Client: Which surface does this nanobody cover on its target, a GST C-terminal domain-containing protein from Ostreidae?

Target sequence: FTQSHQVNMDELNSLASYLGVSSGKLVLDAKEQIPVLKAGNGLTVRGLVSVAKQLVRQSETQELKGTTAEERAAIDQWLEYRVVQVDRSLQEKDVSTVLRDTNAYLSHHVYFVGYQPTLADIILYLGLYRIFEDLTFMEKQKYVHVCRWFSNMQSLFADKMSKKHIAFQRNKIFSGTGH

Starting nanobody: QVQLVESGGGLVQAGGSLRLSCAVSGRTDTIKQMGWFRQAPGKEREFVATIYVDDGDTLYADSVKGRFTISRDTAKNMVFLQMNSLKIEDTALYYCAVSTTSPLSLDDLRESYKYWGQGTQVTVSS

In silico complex, binder last:
């Protein structure tokens, strides 16, 4: 398993669908294996974060990048966290560190930044999605805060992105053990 | 409405550096992005770099990425282009420009710039 470069392309297309914008000429750079949004005349936007911001800038919901300098800085920090920590979580120990750190942070926060969903939430939802696909029910019980956040994010994003909902509670067979 | 005055052009040897400045005045509260374009003799005006007013993010043409840096001074309504490792092919008339709208796509970026300066010449010699 890799945080494959095809997954980043699928995530950016999902973001474009959520935003109601065209992803344009989105390609994978052969040398660096990063997403690239191309335009004519030699202009390119390179990398997951830069392309995601460009798609938001082209949308009617530009506030997702933040509305104050403090919000924008905080969002940018979480977008960097997605790239440098989440996308580098190749081993189970790395994945556990990401889950532990985000769980601890979300114990006191509903969203990653401020009091409403932002691009930080969208990008981390997309980046964590494959990790949550592989989590067992026992592991989900260990990380209750990030699981609550993810469940909330999928209620906001999953249908517009054509993503399956991940289960966090056992069904009616285990009704006496739920949270 | 919006007035733009460039300065800082000149003659420089290949491998050298120049810093271009652009003073922006008038109705500056409506500006969404500020940028630099250039036009070499016999060629069309091409995009060089832009900076977004709201968050300070930048975009660069592939030909200048890593060598040029756009920046701004918000208090003075100035935008700058630091040009390092200059090449002969960087020789051009450099224009400062601003946009009051967000383009719907990167292909519309050049068209979104409605206000232009007169240009400052940069000549790179061997």
């Amino acid at each position: 398993f890799t945080q494959s470069h095809q997954v980043n392309m699928d995530e950016l297309n999902s973001l474009a669908s959520y935003l109601g914008v065209s992803s344009g000429k989105l390609v994978l750079d052969a040398k660096e294996q990063i997403p690239v949004l191309k335009a004519g005349n030699g202009l390119t936007v390179r990398g997951l974060v830069s392309v995601a911001k460009q798609l938001v800038r082209q949308s009617e919901t530009q506030e997702l990048k933040g509305t104050t300098a403090e919000e924008r800085a905080a969002i940018d920090q979480w977008l960097e966290y997605r790239v440098v920590q989440v996308d580098r979580s190749l081993q189970e120990k790395d994945v556990s560190t990401v889950l532990r750190d985000t769980n601890a942070y979300l114990s006191h926060h509903v969203y990653f930044v401020g009091y409403q969903p932002t691009l930080a939430d969208i990008i981390l939802y997309l980046g964590l999605y494959r990790i949550f696909e592989d989590l067992t029910f026992m592991e989900k019980q260990k990380y209750v805060h990030v699981c609550r956040w993810f469940s909330n994010m999928q209620s906001l994003f999953a249908d517009k992105m054509s993503k399956k909902h991940i289960a966090f509670q056992r069904n009616k067979i285990f009704s006496g053990t739920g949270h | 409405q919006v007035q733009l005055v460039e300065s800082g052009g000149g003659l420089v040897q290949a491998g050298g550096s120049l810093r271009l400045s652009c003073a922006v005045s008038g109705r500056t509260d409506t500006i969404k992005q500020m940028g630099w374009f250039r036009q070499a003799p016999g060629k069309e005006r091409e995009f060089v770099a832009t900076i977004y007013v709201d968050d300070g993010d930048t975009l660069y043409a592939d030909s200048v990425k890593g060598r040029f840096t756009i920046s701004r001074d918000t208090a003075k309504n100035m935008v700058f282009l630091q040009m390092n490792s200059l090449k002969i092919e960087d020789t051009a008339l450099y224009y400062c420009a601003v946009s009051t709208t967000s383009p719907l796509s990167l292909d519309d970026l050049r068209e979104s710039y409605k206000y232009w300066g007169q240009g400052t010449q940069v000549t790179v010699s061997s």

Consultant: It covers a hydrophobic patch on the target's strands, formed by L37, A39, L43 and V45, and a neighbouring helical face bearing K53, Q54, R57, Q58, K65 and R72. Numbering runs sequentially along each chain, without an antibody scheme. All structures and outcomes here are computed, so experiments might disagree.

Client: What about L104V+L106Y in the binder's CDR3? L104 grazes target Q58, while L106 rests on target L37, A39, L43, V45 and Q54.

Consultant: That mutant is predicted to be very harmful, with no reliable pose. Tyrosine may be too bulky and polar for the hydrophobic patch, though valine could share the blame.

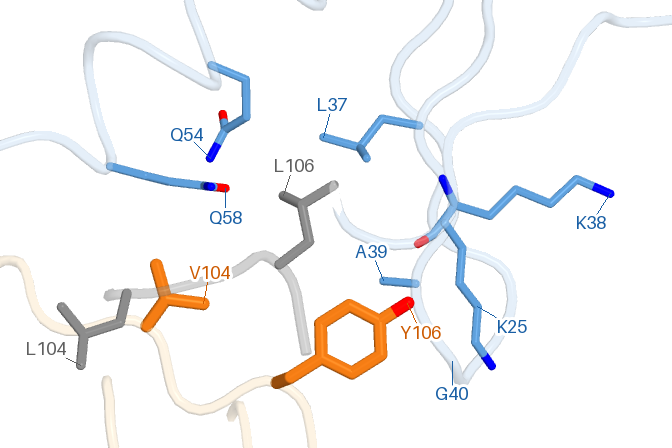
L104V+L106Y near target L37, A39, Q54 and Q58, with old side chains gray, new ones orange and target residues blue. Throughout, dashed lines are the polar contacts of just the one model drawn; a bond that most other predictions lack is treated as absent in the text.

Client: And Y52F+P103R? In CDR2, Y52 hydrogen-bonds to target Q54 and lies against target R57; in CDR3, P103 skims target Q58.

Consultant: The pair is predicted to strengthen binding and becomes the running best. F52 stays against R57 without the hydrogen bond, and R103 packs against Q58. Arginine's reach may help, but neither replacement is isolated.

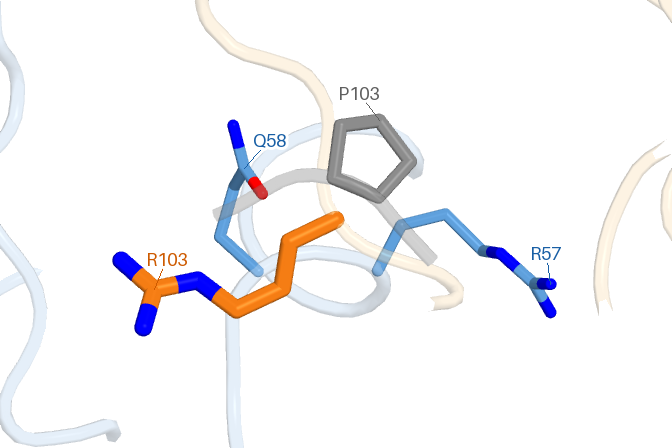
P103R beside target R57 and Q58.

Client: How does D55L+L109F compare? D55 forms salt bridges with target R57 and K65 and touches target R72; CDR3's L109 leans on target L43.

Consultant: It is predicted to weaken binding sharply, leaving the placement uncertain. Removing an acid from among basic residues is a plausible cause, though the larger ring at 109 may contribute.

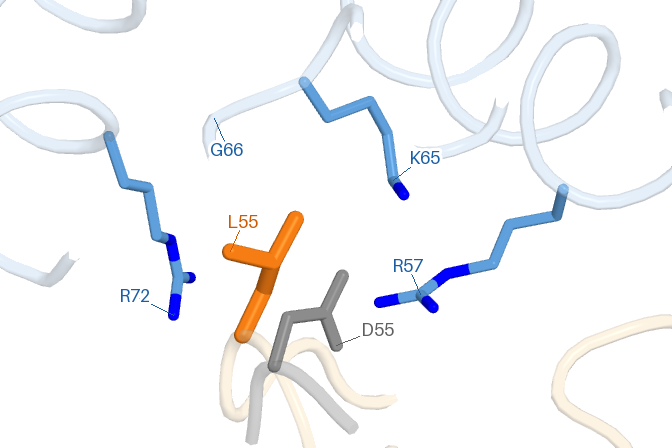
D55L with target R57, K65 and R72.

Client: Suppose F52V+D55G, changing the ring against target R57 and that same aspartate?

Consultant: This is predicted to be very harmful, and no dependable pose emerges. Glycine cannot form salt bridges, and valine may be too short to cover R57.

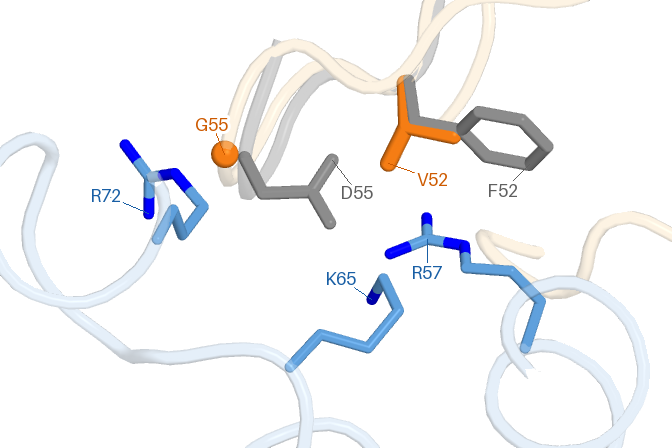
F52V+D55G near target R57, K65 and R72.

Client: What of L59Y+D108N? CDR2's L59 brushes target L43 and Q54; CDR3's D108 has no lasting target contact.

Consultant: The mutant is predicted to weaken binding. Y59 reaches target V45, but framework D62 loses its backbone hydrogen bond to target G42, and D55 leaves target R72. The ring may shift the binder, offsetting contacts gained elsewhere.

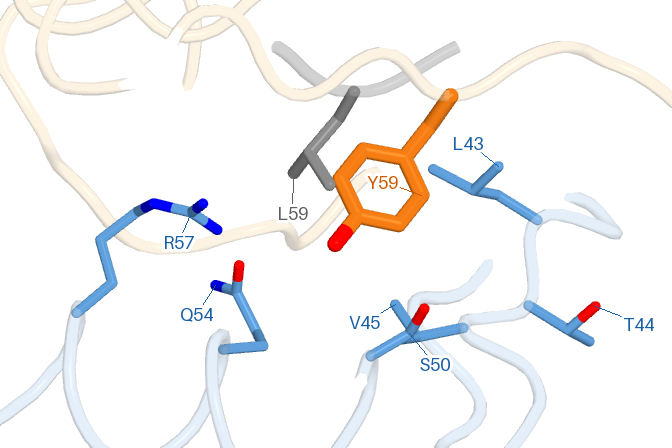
L59Y among target L43, V45 and Q54.

Client: And F52V+D107S? F52 lies on target R57, and CDR3's D107 only just reaches target K25 and G40.

Consultant: It is predicted to be strongly harmful, with no trustworthy pose. Both mutants carrying V52 fare badly, which casts suspicion on valine, although each also removes an aspartate.

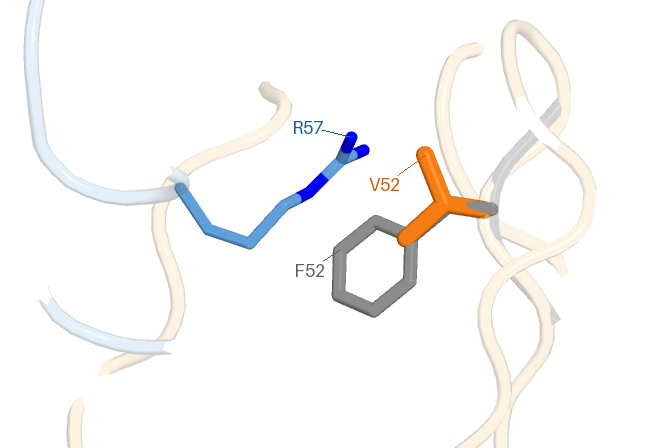
F52V next to target R57.

Client: What does D108Y do alone, given that D108 makes no steady target contact?

Consultant: It is predicted to weaken binding greatly, and the pose becomes unclear. Contacts do not explain this; the aspartate might support the shape of CDR3.

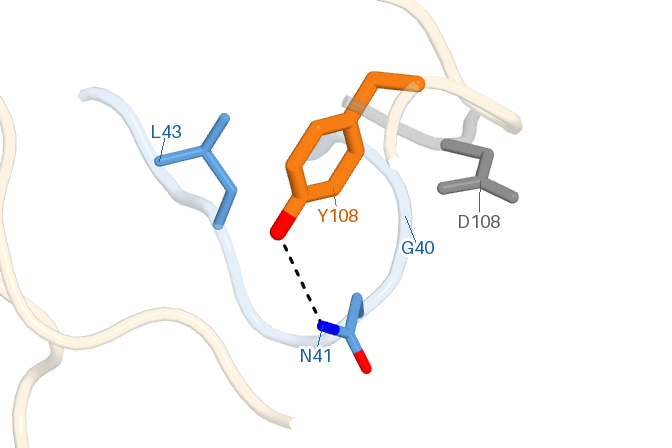
D108Y near target G40, N41 and L43.

Client: How about R103L, where the arginine packs against target Q58?

Consultant: Leucine is predicted to be harmful, and the binder has no convincing placement. This polar edge of the helix probably suits a long, hydrogen-bonding side chain better.

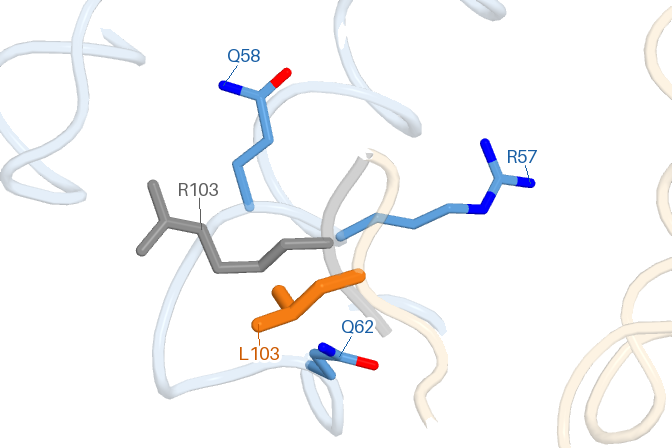
R103L with target R57, Q58 and Q62.

Client: And L104F+S105P? L104 lightly touches target Q54 and Q58, while S105 has no regular partner on the target.

Consultant: Together they are predicted to be harmless, with about the same binding, so neither is kept. F104 packs on target L43 and makes backbone hydrogen bonds with target Q54 and R57; P105 grazes Q58. Binder D55 and L109 lose packing, perhaps cancelling those gains.

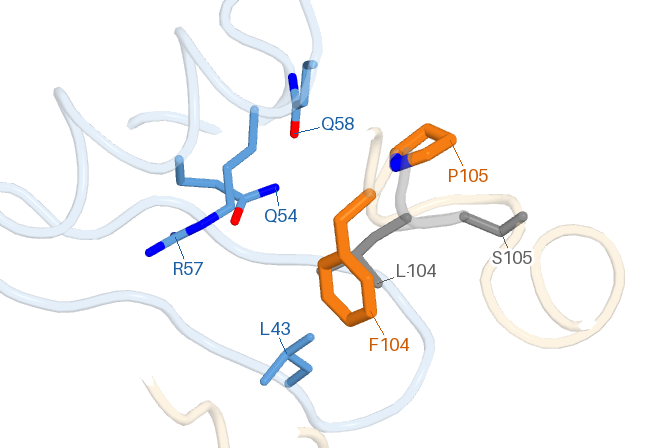
L104F+S105P beside target L43, Q54, R57 and Q58.

Client: What happens with L59E+S102T? L59 brushes target L43 and Q54, and CDR3's S102 skims target R57 and Q62.

Consultant: They are predicted to weaken binding severely, with no reliable pose. A charge beside the hydrophobic patch may be costly, as may branching at 102.

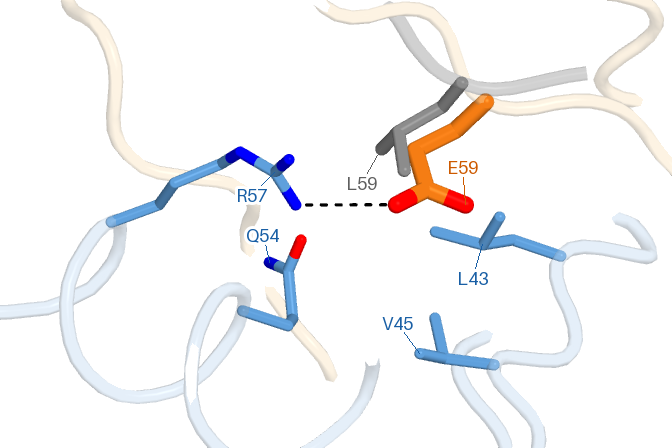
L59E near target L43, V45, Q54 and R57.

Client: What about F52I+L104F? F52 covers target R57, and L104 has only its light contact with target Q54 and Q58.

Consultant: This mutant is predicted to be helpful and becomes the running best. I52 still packs on R57. F104 now does too, again with backbone hydrogen bonds to Q54 and R57, and binder S105 settles against Q58. The loop may sit more snugly along the helix, though the credit cannot be divided.

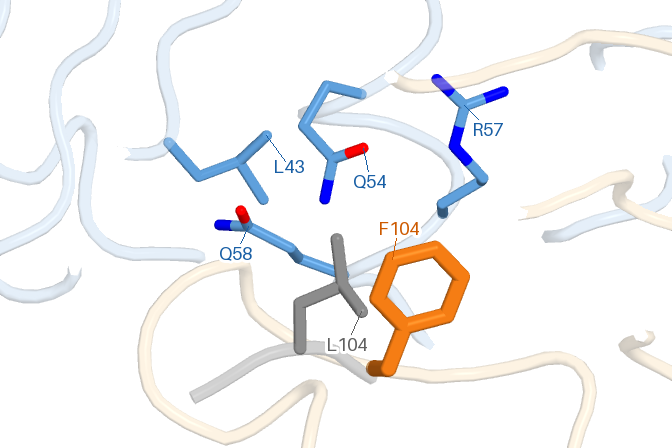
L104F with target L43, Q54, R57 and Q58.

Client: From there, D54E+L109G? CDR2's D54 has a backbone hydrogen bond with target R72, and L109 now hardly reaches target L43.

Consultant: The pair is predicted to be very harmful, without a credible pose. Glutamate keeps the charge but may be too long, and glycine may loosen CDR3.

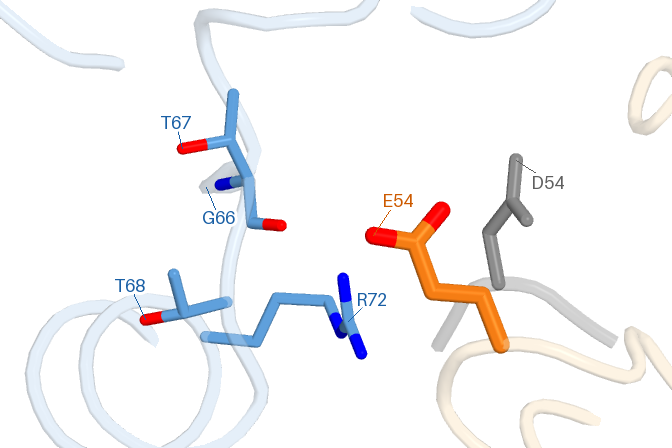
D54E near target G66, T67, T68 and R72.

Client: And S102D, at the serine skimming target R57 and Q62?

Consultant: It is predicted to weaken binding drastically, leaving the pose unresolved. Even near basic residues, an acid is not always welcome; this spot may need something small and neutral.

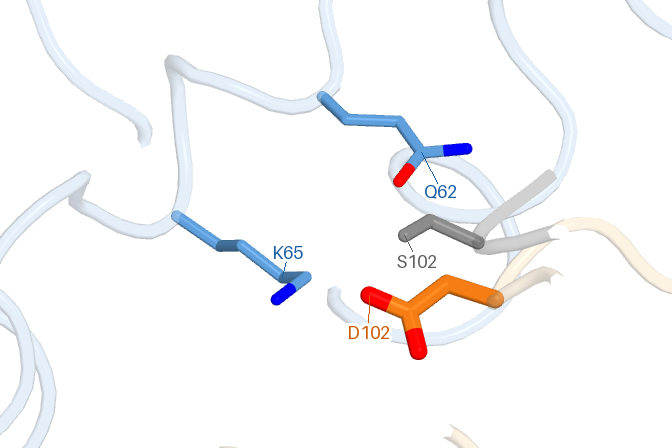
S102D beside target Q62 and K65.

Client: How does R103N fare? R103 now packs along target Q58, S59 and E60, hydrogen-bonds to the backbone of the first two, and forms a salt bridge with E60.

Consultant: It is predicted to be highly harmful, with no dependable placement. Asparagine lacks arginine's reach and charge, so polarity alone seems insufficient.

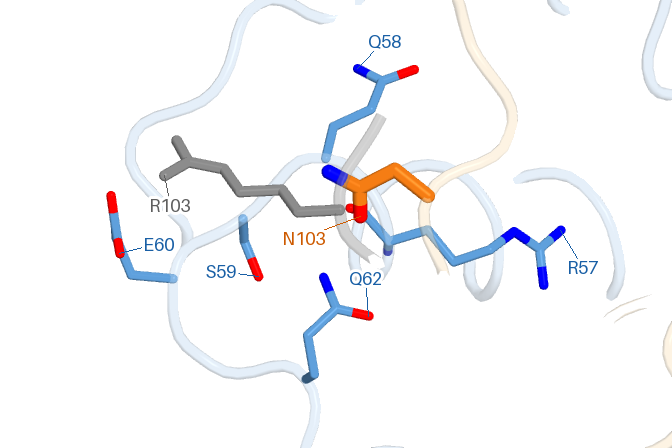
R103N along target Q58, S59 and E60.

Client: What about Q33I+I52F? CDR1's Q33 has no persistent target contact, and I52 rests on target R57.

Consultant: They are predicted to strengthen binding and join the running best. F52 packs on R57, while I33 stays off the target. Binder D54 and D55 gain salt bridges to target K65 and K53 respectively, though R103 and S105 lose some packing. CDR2 may be better seated, through either replacement.

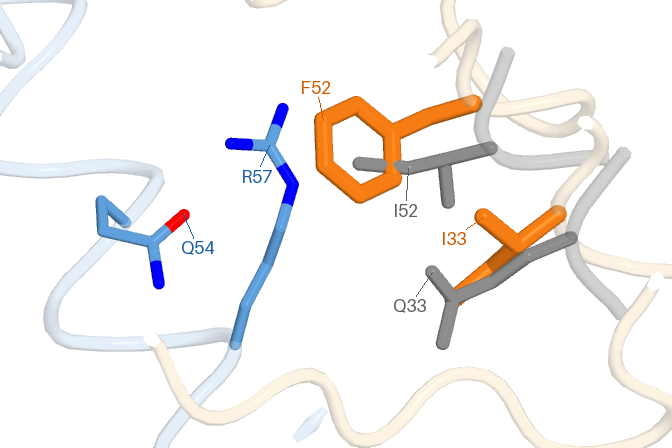
Q33I+I52F with target Q54 and R57.

Client: And F104A+L109Y? F104 lies on target R57, with backbone hydrogen bonds to it and target Q54; L109 packs on target L43.

Consultant: The mutant is predicted to be very harmful, and its pose is uncertain. Alanine gives up the ring's packing, and tyrosine may crowd L43. Every replacement at 109 accompanies a large loss, but always alongside another change.

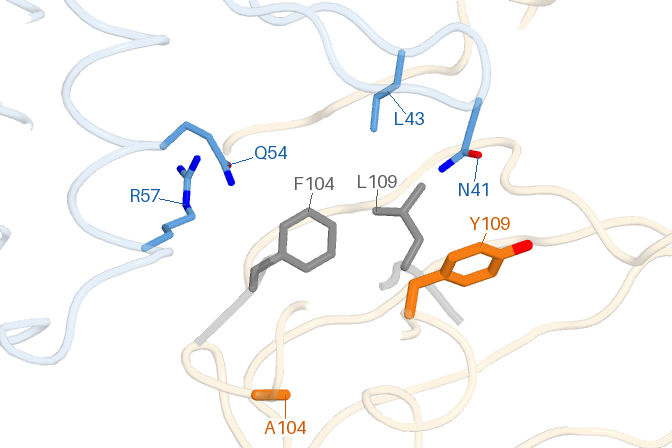
F104A+L109Y near target N41, L43, Q54 and R57.

Client: What of S112N, at a CDR3 position with no steady target contact?

Consultant: It is predicted to be helpful and is carried forward. N112 makes no lasting contact either, and binder L106 loses its packing on target L43. The contacts offer no explanation; an effect on loop shape is possible.

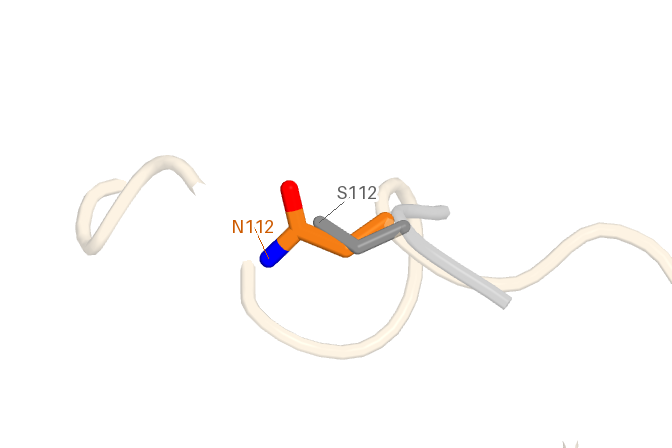
S112N, with no target residue close enough to be drawn.

Client: And D54E+S102H? D54 has a salt bridge to target K65, plus packing and a backbone hydrogen bond with target R72; S102 still skims target R57 and Q62.

Consultant: This is predicted to weaken binding greatly, with no reliable pose. Both replacements add bulk where space may be tight, consistent with the earlier mutants at these positions.

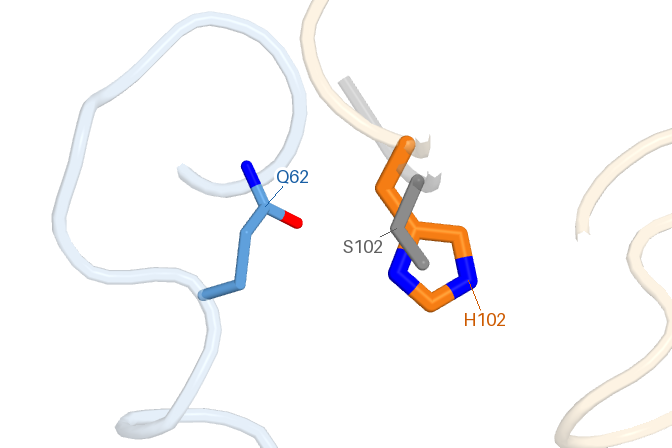
S102H next to target Q62.

Client: Which design comes out best overall?

Consultant: The one carrying Q33I+Y52F+P103R+L104F+S112N. It is predicted to bind far more strongly than the start, with a confidently modelled interface.

Final nanobody: QVQLVESGGGLVQAGGSLRLSCAVSGRTDTIKIMGWFRQAPGKEREFVATIFVDDGDTLYADSVKGRFTISRDTAKNMVFLQMNSLKIEDTALYYCAVSTTSRFSLDDLRENYKYWGQGTQVTVSS

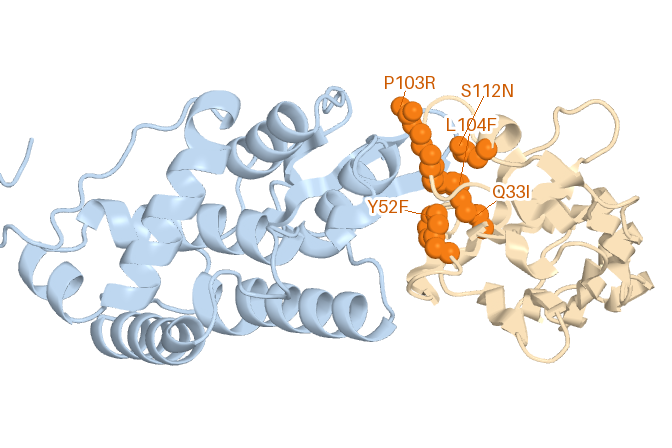
The whole final complex, with the target pale blue, the binder pale orange and side chains that differ from the start as orange spheres.

Client: So what does this target want from a binder?

Consultant: The predictions favor acids facing its basic helical surface: binder D54, D55 and D57 pair with target K53, R57 and K65. Target R57 also takes hydrophobic cover from binder F52 and F104, with isoleucine workable at 52. At binder position 103, arginine is favored for reaching the backbone of target Q58.

On the strands, binder L106 covers target L37 and A39, while binder F47, L59 and L109 gather around target L43. Framework D62 and K65 hydrogen-bond to target T44, and binder D107 pairs with target K25. Binder I33 and N112 belong to the favored design without steadily touching the target.

The clearest things to avoid in the binder, from single replacements, are leucine or asparagine at 103, aspartate at 102 and tyrosine at 108. Less certainly, since the evidence comes from pairs, the predictions disfavor valine at 52, lengthening D54, removing the charge at 55, shrinking 104, enlarging 102 and replacing the leucines at 59, 106 and 109.